# Designing a minibinder for phosphoribosylglycinamide formyltransferase

The target is phosphoribosylglycinamide formyltransferase from the Terrabacteria group.

Target sequence: MKVAILASGNGSNFEALAQQFQAGLLAAELAFVFSDHHDAYVLERAKRLKVPFYSFEVKEFANKQAYEEALLALLEKEQIDLIVLAGYMRIIGKTLLAKFSNRIINIHPSLLPSFPGLHGIKDAFDYGVKVTGVTVHVVDDGVDTGPIIAQEPVMISPMDTLATLEEKIHQVEHRLYPNVLRKIINEKNQ

Starting binder sequence: ETPREKLIDDLAEEIEALADFVYDKTGDYKLYRSYMMKYYAAYKKGNIPMLKKLVEELKELKRAVQ

Predicted starting complex, target first:
Amino acid sequence: MKVAILASGNGSNFEALAQQFQAGLLAAELAFVFSDHHDAYVLERAKRLKVPFYSFEVKEFANKQAYEEALLALLEKEQIDLIVLAGYMRIIGKTLLAKFSNRIINIHPSLLPSFPGLHGIKDAFDYGVKVTGVTVHVVDDGVDTGPIIAQEPVMISPMDTLATLEEKIHQVEHRLYPNVLRKIINEKNQ
Amino acid sequence: ETPREKLIDDLAEEIEALADFVYDKTGDYKLYRSYMMKYYAAYKKGNIPMLKKLVEELKELKRAVQ
């Protein structure tokens, strides 16, 4: 099984996953990380970790469809079985959804369907809920929502600040995402 | 594809292009991420008025950095 990670920025979830692959904890190949920005810090992480990487930007193509066709061509050339979104901020279009049906997963820092969008941590904190969490799900319609694979609750105490909640969430993400990936890989290897 | 779905997708492509342009000129990743997050939420809800508002805001930012 060959896995590709897509990221647009810092890449902290990419690094957590890459370390699990390098420790032999995931029975699959991390084929590459891809970024839609040449200057994304995730590419520096990839260089340091000696993970193959690619990047190209939408502006280098006639339109977004041409960009997605090029990304699809790369994924097919490298024989990718599973796409893992780790801070990839572009909407997944019909081209990729059609070819990777049920083979694109994402992680979100809330208990979906509550607090969707990339402000999930802040929105939950500001609303005053007592329980939030992390959700891993399939991407199957291009709107960042599909079948839920796993969820883990995170309690918000009266002592929490936004910063301490963010840290709690990041710690859960870095444990949950590799665990879900391990389960998917083990099921596919049967 | 419905005409509504096409309008949403056209607005989405415009927003992404404008946000990329502003990011290329400013290097301000926090600003870029903020707009992409608002866009993502509006796209998921099919919120055409918000998508149009984001286009206009990004056009204004684009003019400011030219």

Every structure and outcome here is a computed prediction, not a laboratory measurement.

## Around target K59, K64 and R90

Mutant 1 applies E16->W and M37->L to the starting binder, the initial template (the best design so far). Binder E16, on helix 1, forms salt bridges with target K64 and R90, while binder M37, on helix 2, rests against target L118 and H119. Which is predicted to bind more tightly, mutant or template?

Result: The template, by far. The mutant cannot be placed reliably on the target. Losing the acid between two positive side chains is a plausible cause, though either edit could be responsible.

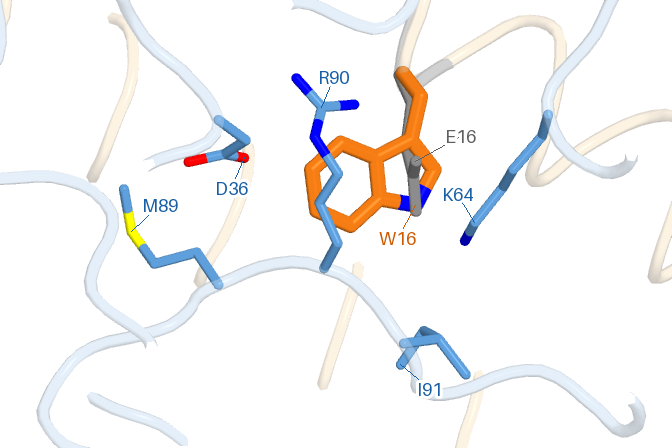
E16->W overlaid on the template's pose near target K64 and R90, with the old side chain gray, the new one orange and target residues blue. Each close-up shows one of several predicted models, with close polar atoms joined by dashes; the text counts only contacts that most of the models share.

Mutant 2 pairs E16->V with Y23->W. Binder Y23, also on helix 1, hydrogen-bonds to target D39. What is the binding outcome?

Result: A large predicted reduction, with no dependable binding arrangement. Valine, like tryptophan, cannot replace the salt bridges of binder E16, which suggests that its charge matters, although neither mutant isolates it.

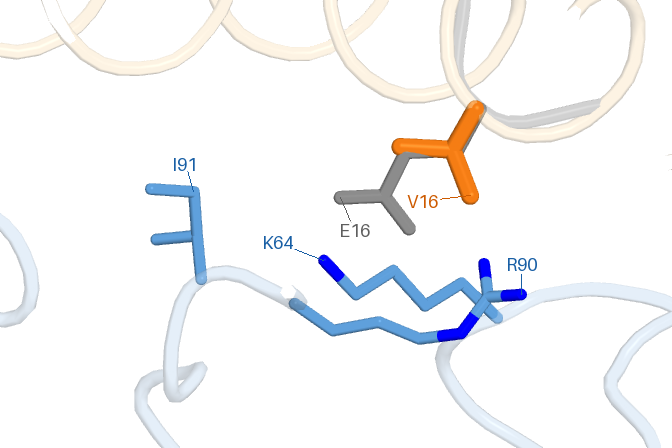
E16->V overlaid on the template's pose beside target K64, R90 and I91.

Mutant 3 carries D20->G and Y40->W. Binder D20, on helix 1, pairs with target R90; binder Y40, on helix 2, lies against target I91 and hydrogen-bonds to target D144. Would it bind any differently from the template?

Result: Yes, far more weakly in the prediction, and its placement is uncertain. Glycine removes a salt bridge and may loosen the helix, but this mutant cannot separate the two edits.

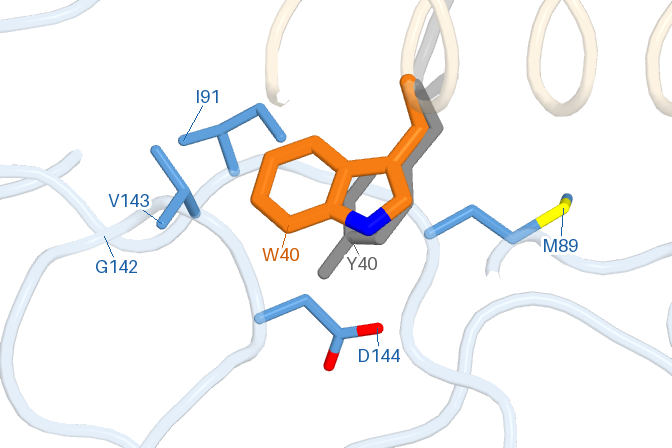
Y40->W overlaid on the template's pose near target M89, I91 and D144.

Mutant 4 combines D24->E and Y43->N. Binder D24, on helix 1, bridges to target K59 but sits near the like charge of target E57. Binder Y43, on helix 2, covers target I91. Should this pair be avoided?

Result: Yes, predicted binding drops. No trustworthy contacts emerge. The longer acid may fit poorly, or the small, polar asparagine may leave a hydrophobic surface exposed.

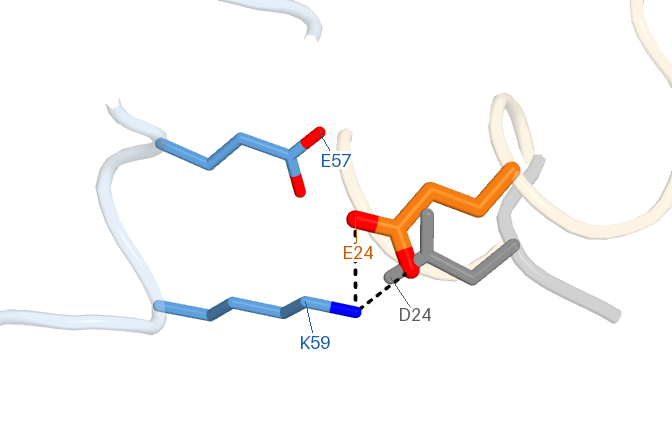
D24->E beside target E57 and K59.

## Helix 2 beside target H37, M89 and I91

Mutant 5 makes E1->W and Y32->F. Binder E1, in the terminal loop, grazes target K94. Binder Y32, on helix 2, rests on target H37 and hydrogen-bonds to it. Which is expected to hold the target more tightly, mutant or template?

Result: The template. The mutant's position is unresolved. Phenylalanine lacks the hydroxyl for that hydrogen bond, a possible cost, but the terminal tryptophan may also contribute.

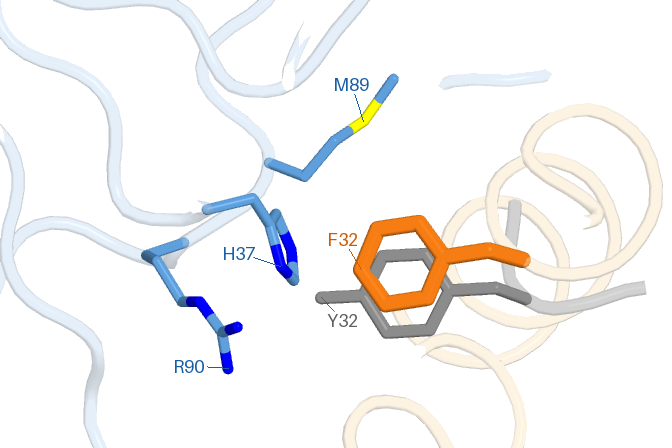
Y32->F near target H37, M89 and R90.

Mutant 6 joins Y32->W with R33->E. Binder Y32 engages target H37, while its neighbour on the helix, R33, only brushes target M89. What happens to binding?

Result: A large predicted improvement, and this becomes the template. Binder W32 lacks the hydrogen bond but spreads across target S8, H37 and M89, and binder E33 settles against M89 too. Binder Y23, Y29 and M36 gain contact with target H37, S8 and R90 respectively, while binder E16 loses its packing against R90. The broader ring may help, as may reversing a positive charge near target R90; neither edit can be credited alone.

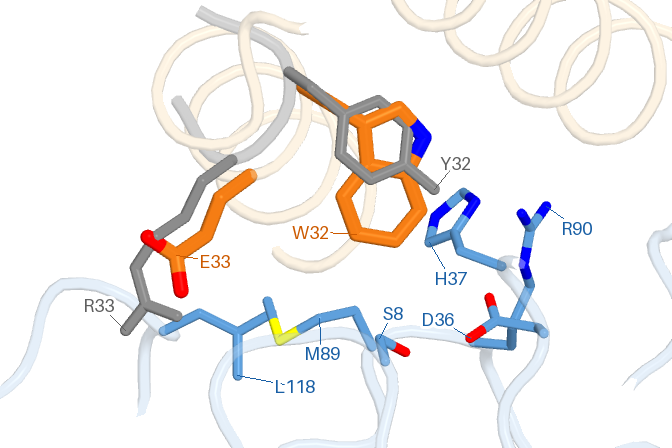
Y32->W and R33->E among target S8, H37, M89 and R90.

Mutant 7 has one edit, Y39->N. Binder Y39, on helix 2, leans on target I91. Would binding differ from the template's?

Result: Yes, it is predicted to be stronger, and the template now includes this edit. Binder N39 scarcely reaches target I91, but binder E16 now hydrogen-bonds to that residue's backbone and regains its packing against target R90. Removing the bulky ring may give the acid room to seat better.

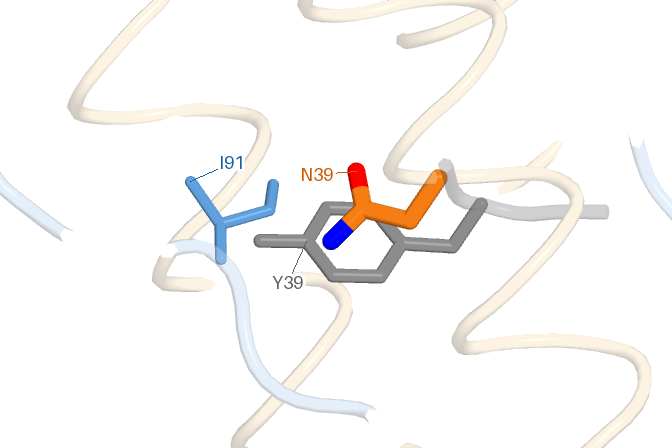
Y39->N next to target I91.

## Near target S8, K94 and D144

Mutant 8 introduces E13->R and Y29->R. Binder E13, on helix 1, touches target K64 and hydrogen-bonds to its backbone. Binder Y29, on helix 2, lies over target S8 and G9. Should these edits be avoided?

Result: Yes, together they lower predicted binding. Binder R13 still touches target K64 but loses the hydrogen bond. Binder R29 trades ring packing for a hydrogen bond to the backbone of target S8 and a salt bridge with target D39. These gains may not repay the lost contacts and the positive charge placed beside target K64.

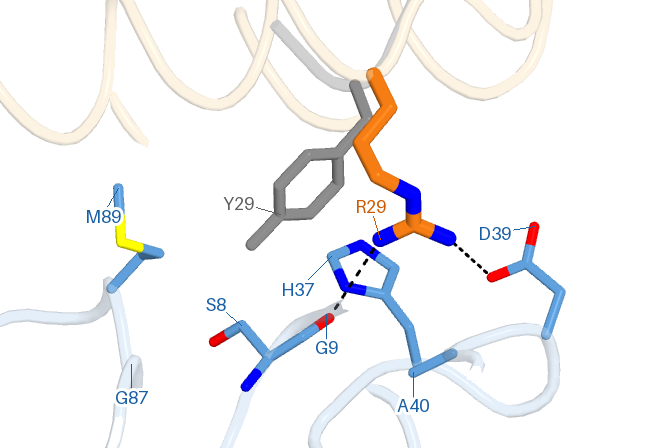
Y29->R near target S8, G9 and D39.

Mutant 9 carries K44->I. Binder K44, on helix 2, hydrogen-bonds to the backbone of target D140, G142 and D144 and rests against target V143. Which is modelled as the tighter binder, mutant or template?

Result: Neither; they look equivalent, so the template stays. Binder I44 only skims the target, binder A41 gains contact with target G117, and binder Y40 loses contact with target I91. The lysine's hydrogen bonds may offer little advantage over bonds to water.

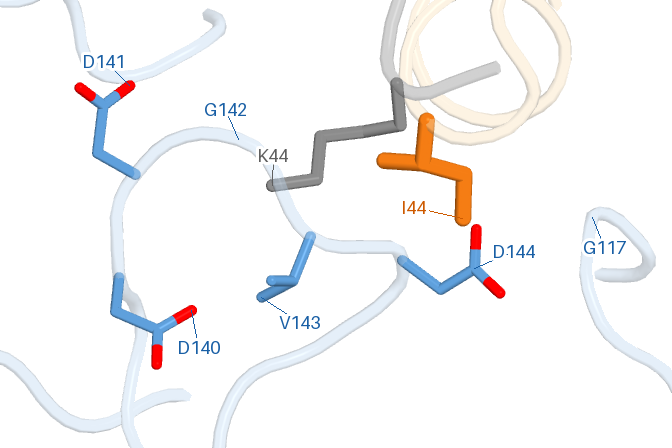
K44->I beside target G117 and the loop from D140 to D144.

Mutant 10 makes D9->E on helix 1, where binder D9 forms a salt bridge with target K94. What is the effect on binding?

Result: No meaningful predicted shift, and the edit is not kept. Binder E9 makes no consistent contact with the target, so this bridge seems dispensable.

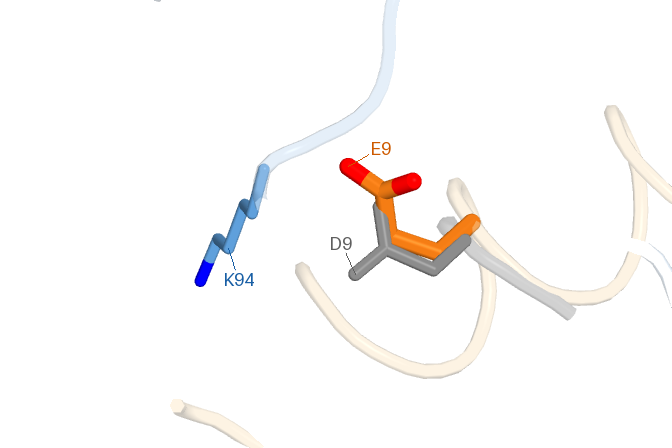
D9->E with target K94.

Mutant 11 combines Y40->K and K45->S on helix 2. Binder Y40 sits against target I91, and binder K45 lightly touches target V143 and D144. Would it bind any differently?

Result: No, predicted binding is essentially unchanged, and the template stands. Binder K40 lies along target M89 and I91, while binder S45 has no stable partner. Binder Y43 picks up target V143, and binder K44 meets target T145 but loses its hydrogen bonds to target D140 and G142. Lysine's hydrocarbon stem may stand in for the ring.

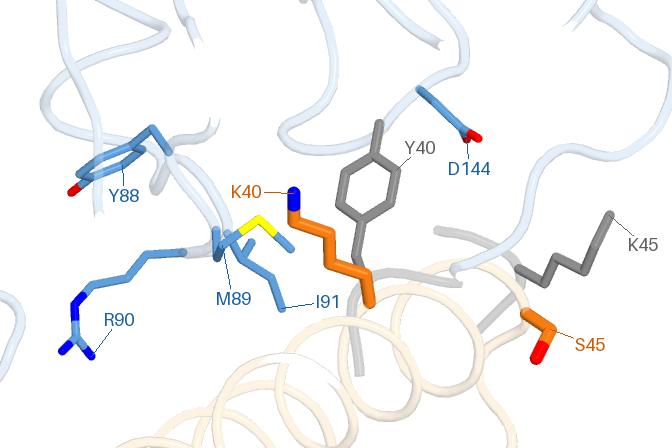
Y40->K and K45->S with target M89, I91 and D144.

## Target R90, H37 and their neighbours

Mutant 12 makes only D20->F, replacing a helix 1 acid that pairs with target R90. Should it be avoided?

Result: Yes, predicted binding drops sharply, and no convincing complex emerges. Phenylalanine is bulky and cannot balance the arginine's charge. Since the mutant with glycine here also fares badly, lost charge is a likelier shared cause than size.

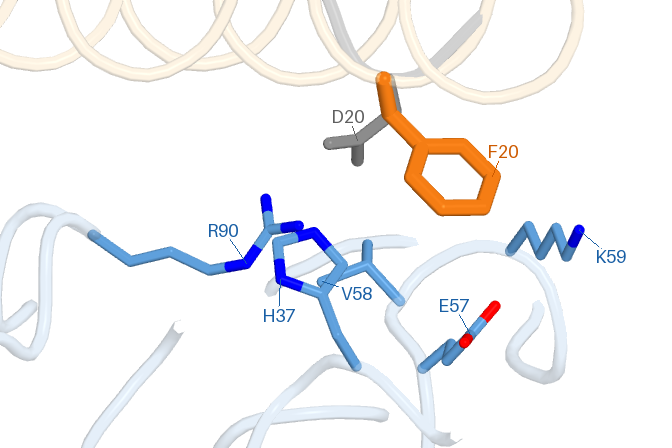
D20->F overlaid on the template's pose near target H37, K59 and R90.

Mutant 13 pairs D20->H with M37->K. Binder D20 bridges to target R90, and in this template binder M37 nestles against target M89 and L118. Which has the tighter predicted binding, mutant or template?

Result: The template, by a wide margin. The mutant's contacts are too uncertain to read. Histidine also removes the negative charge, fitting the pattern at this position, though lysine beside hydrophobic residues could add its own penalty.

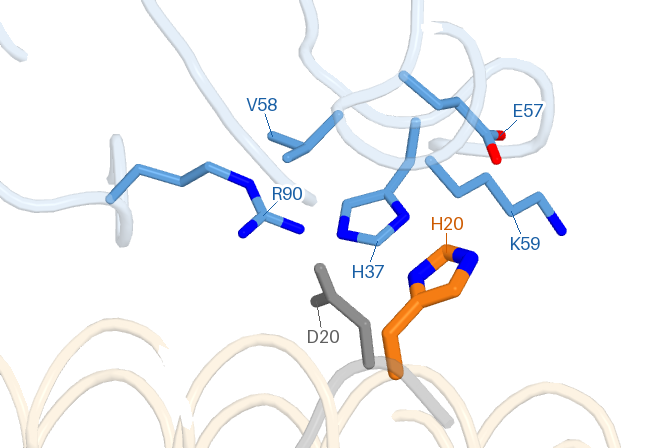
D20->H near target E57, K59 and R90.

Mutant 14 carries E5->W and Y23->Q on helix 1. Binder E5 has no regular target partner, while binder Y23 rests on target H37 and hydrogen-bonds to target D39. What is the binding outcome?

Result: A predicted reduction. Binder W5 and Q23 merely graze target K94 and H37 respectively. The bond to target D39 disappears, as does the packing of binder Y40 against target I91. Losing the tyrosine seems the likelier cause, though it is not tested alone.

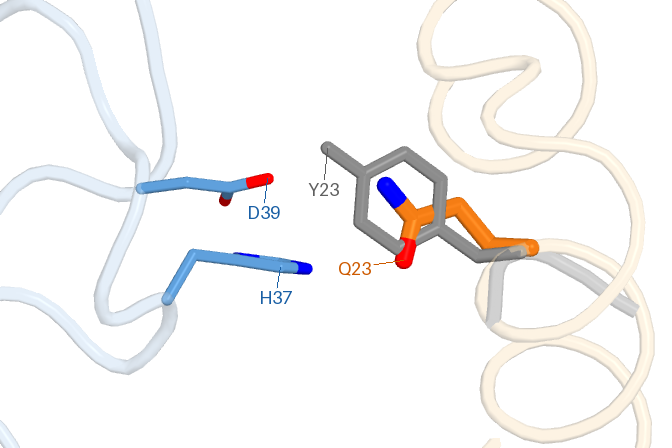
Y23->Q beside target H37 and D39.

Mutant 15 makes W32->Y and Y40->W on helix 2. Binder W32 covers target S8, H37 and M89, and binder Y40 touches target I91. Would it bind differently from the template?

Result: Yes, more strongly in the prediction, and both edits are kept. Binder Y32 gives up target S8 but recovers the hydrogen bond to target H37, still resting against it and target M89. Binder W40 spans target I91 and T145. Either the restored bond or the wider ring could explain the gain. In hindsight, D20->G looks the likelier problem in mutant 3.

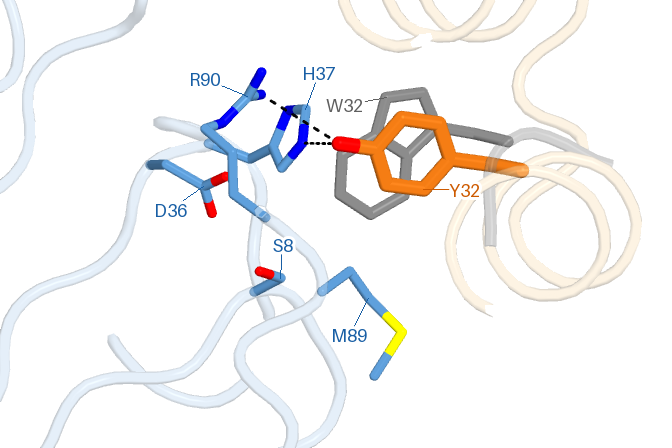
W32->Y among target S8, H37 and M89.

## The whole interface

Mutant 15 is the best design overall and is predicted to bind far better than the start. It carries R33->E, Y39->N and Y40->W, with position 32 back to tyrosine.

Final binder sequence: ETPREKLIDDLAEEIEALADFVYDKTGDYKLYESYMMKNWAAYKKGNIPMLKKLVEELKELKRAVQ

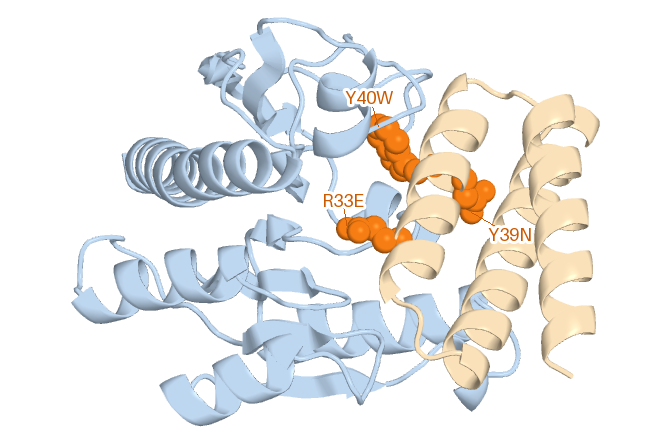
The final complex, with the target pale blue, the binder pale orange and side chains that differ from the start as orange spheres.

On binder helix 1, the predictions favor acids facing the target's positive patch: D20 for target R90 and, on evidence from paired edits, E16 for target K64 and R90. They also lean toward keeping binder E13 by target K64 and binder Y23 by target H37 and D39.

On binder helix 2, they favor a small residue such as asparagine at 39. Paired edits suggest tyrosine at 29 over target S8 and G9, tyrosine or tryptophan at 32 against target H37, glutamate at 33 beside target M89, and large side chains such as binder W40 and Y43 over target I91. Binder positions 9, 44 and 45 appear tolerant of change.

Above all, the predictions discourage removing the binder's negative charge at 16 or 20. Less certainly, they argue against arginine at 13 and against replacing the rings at 23, 29 and 43 with polar side chains.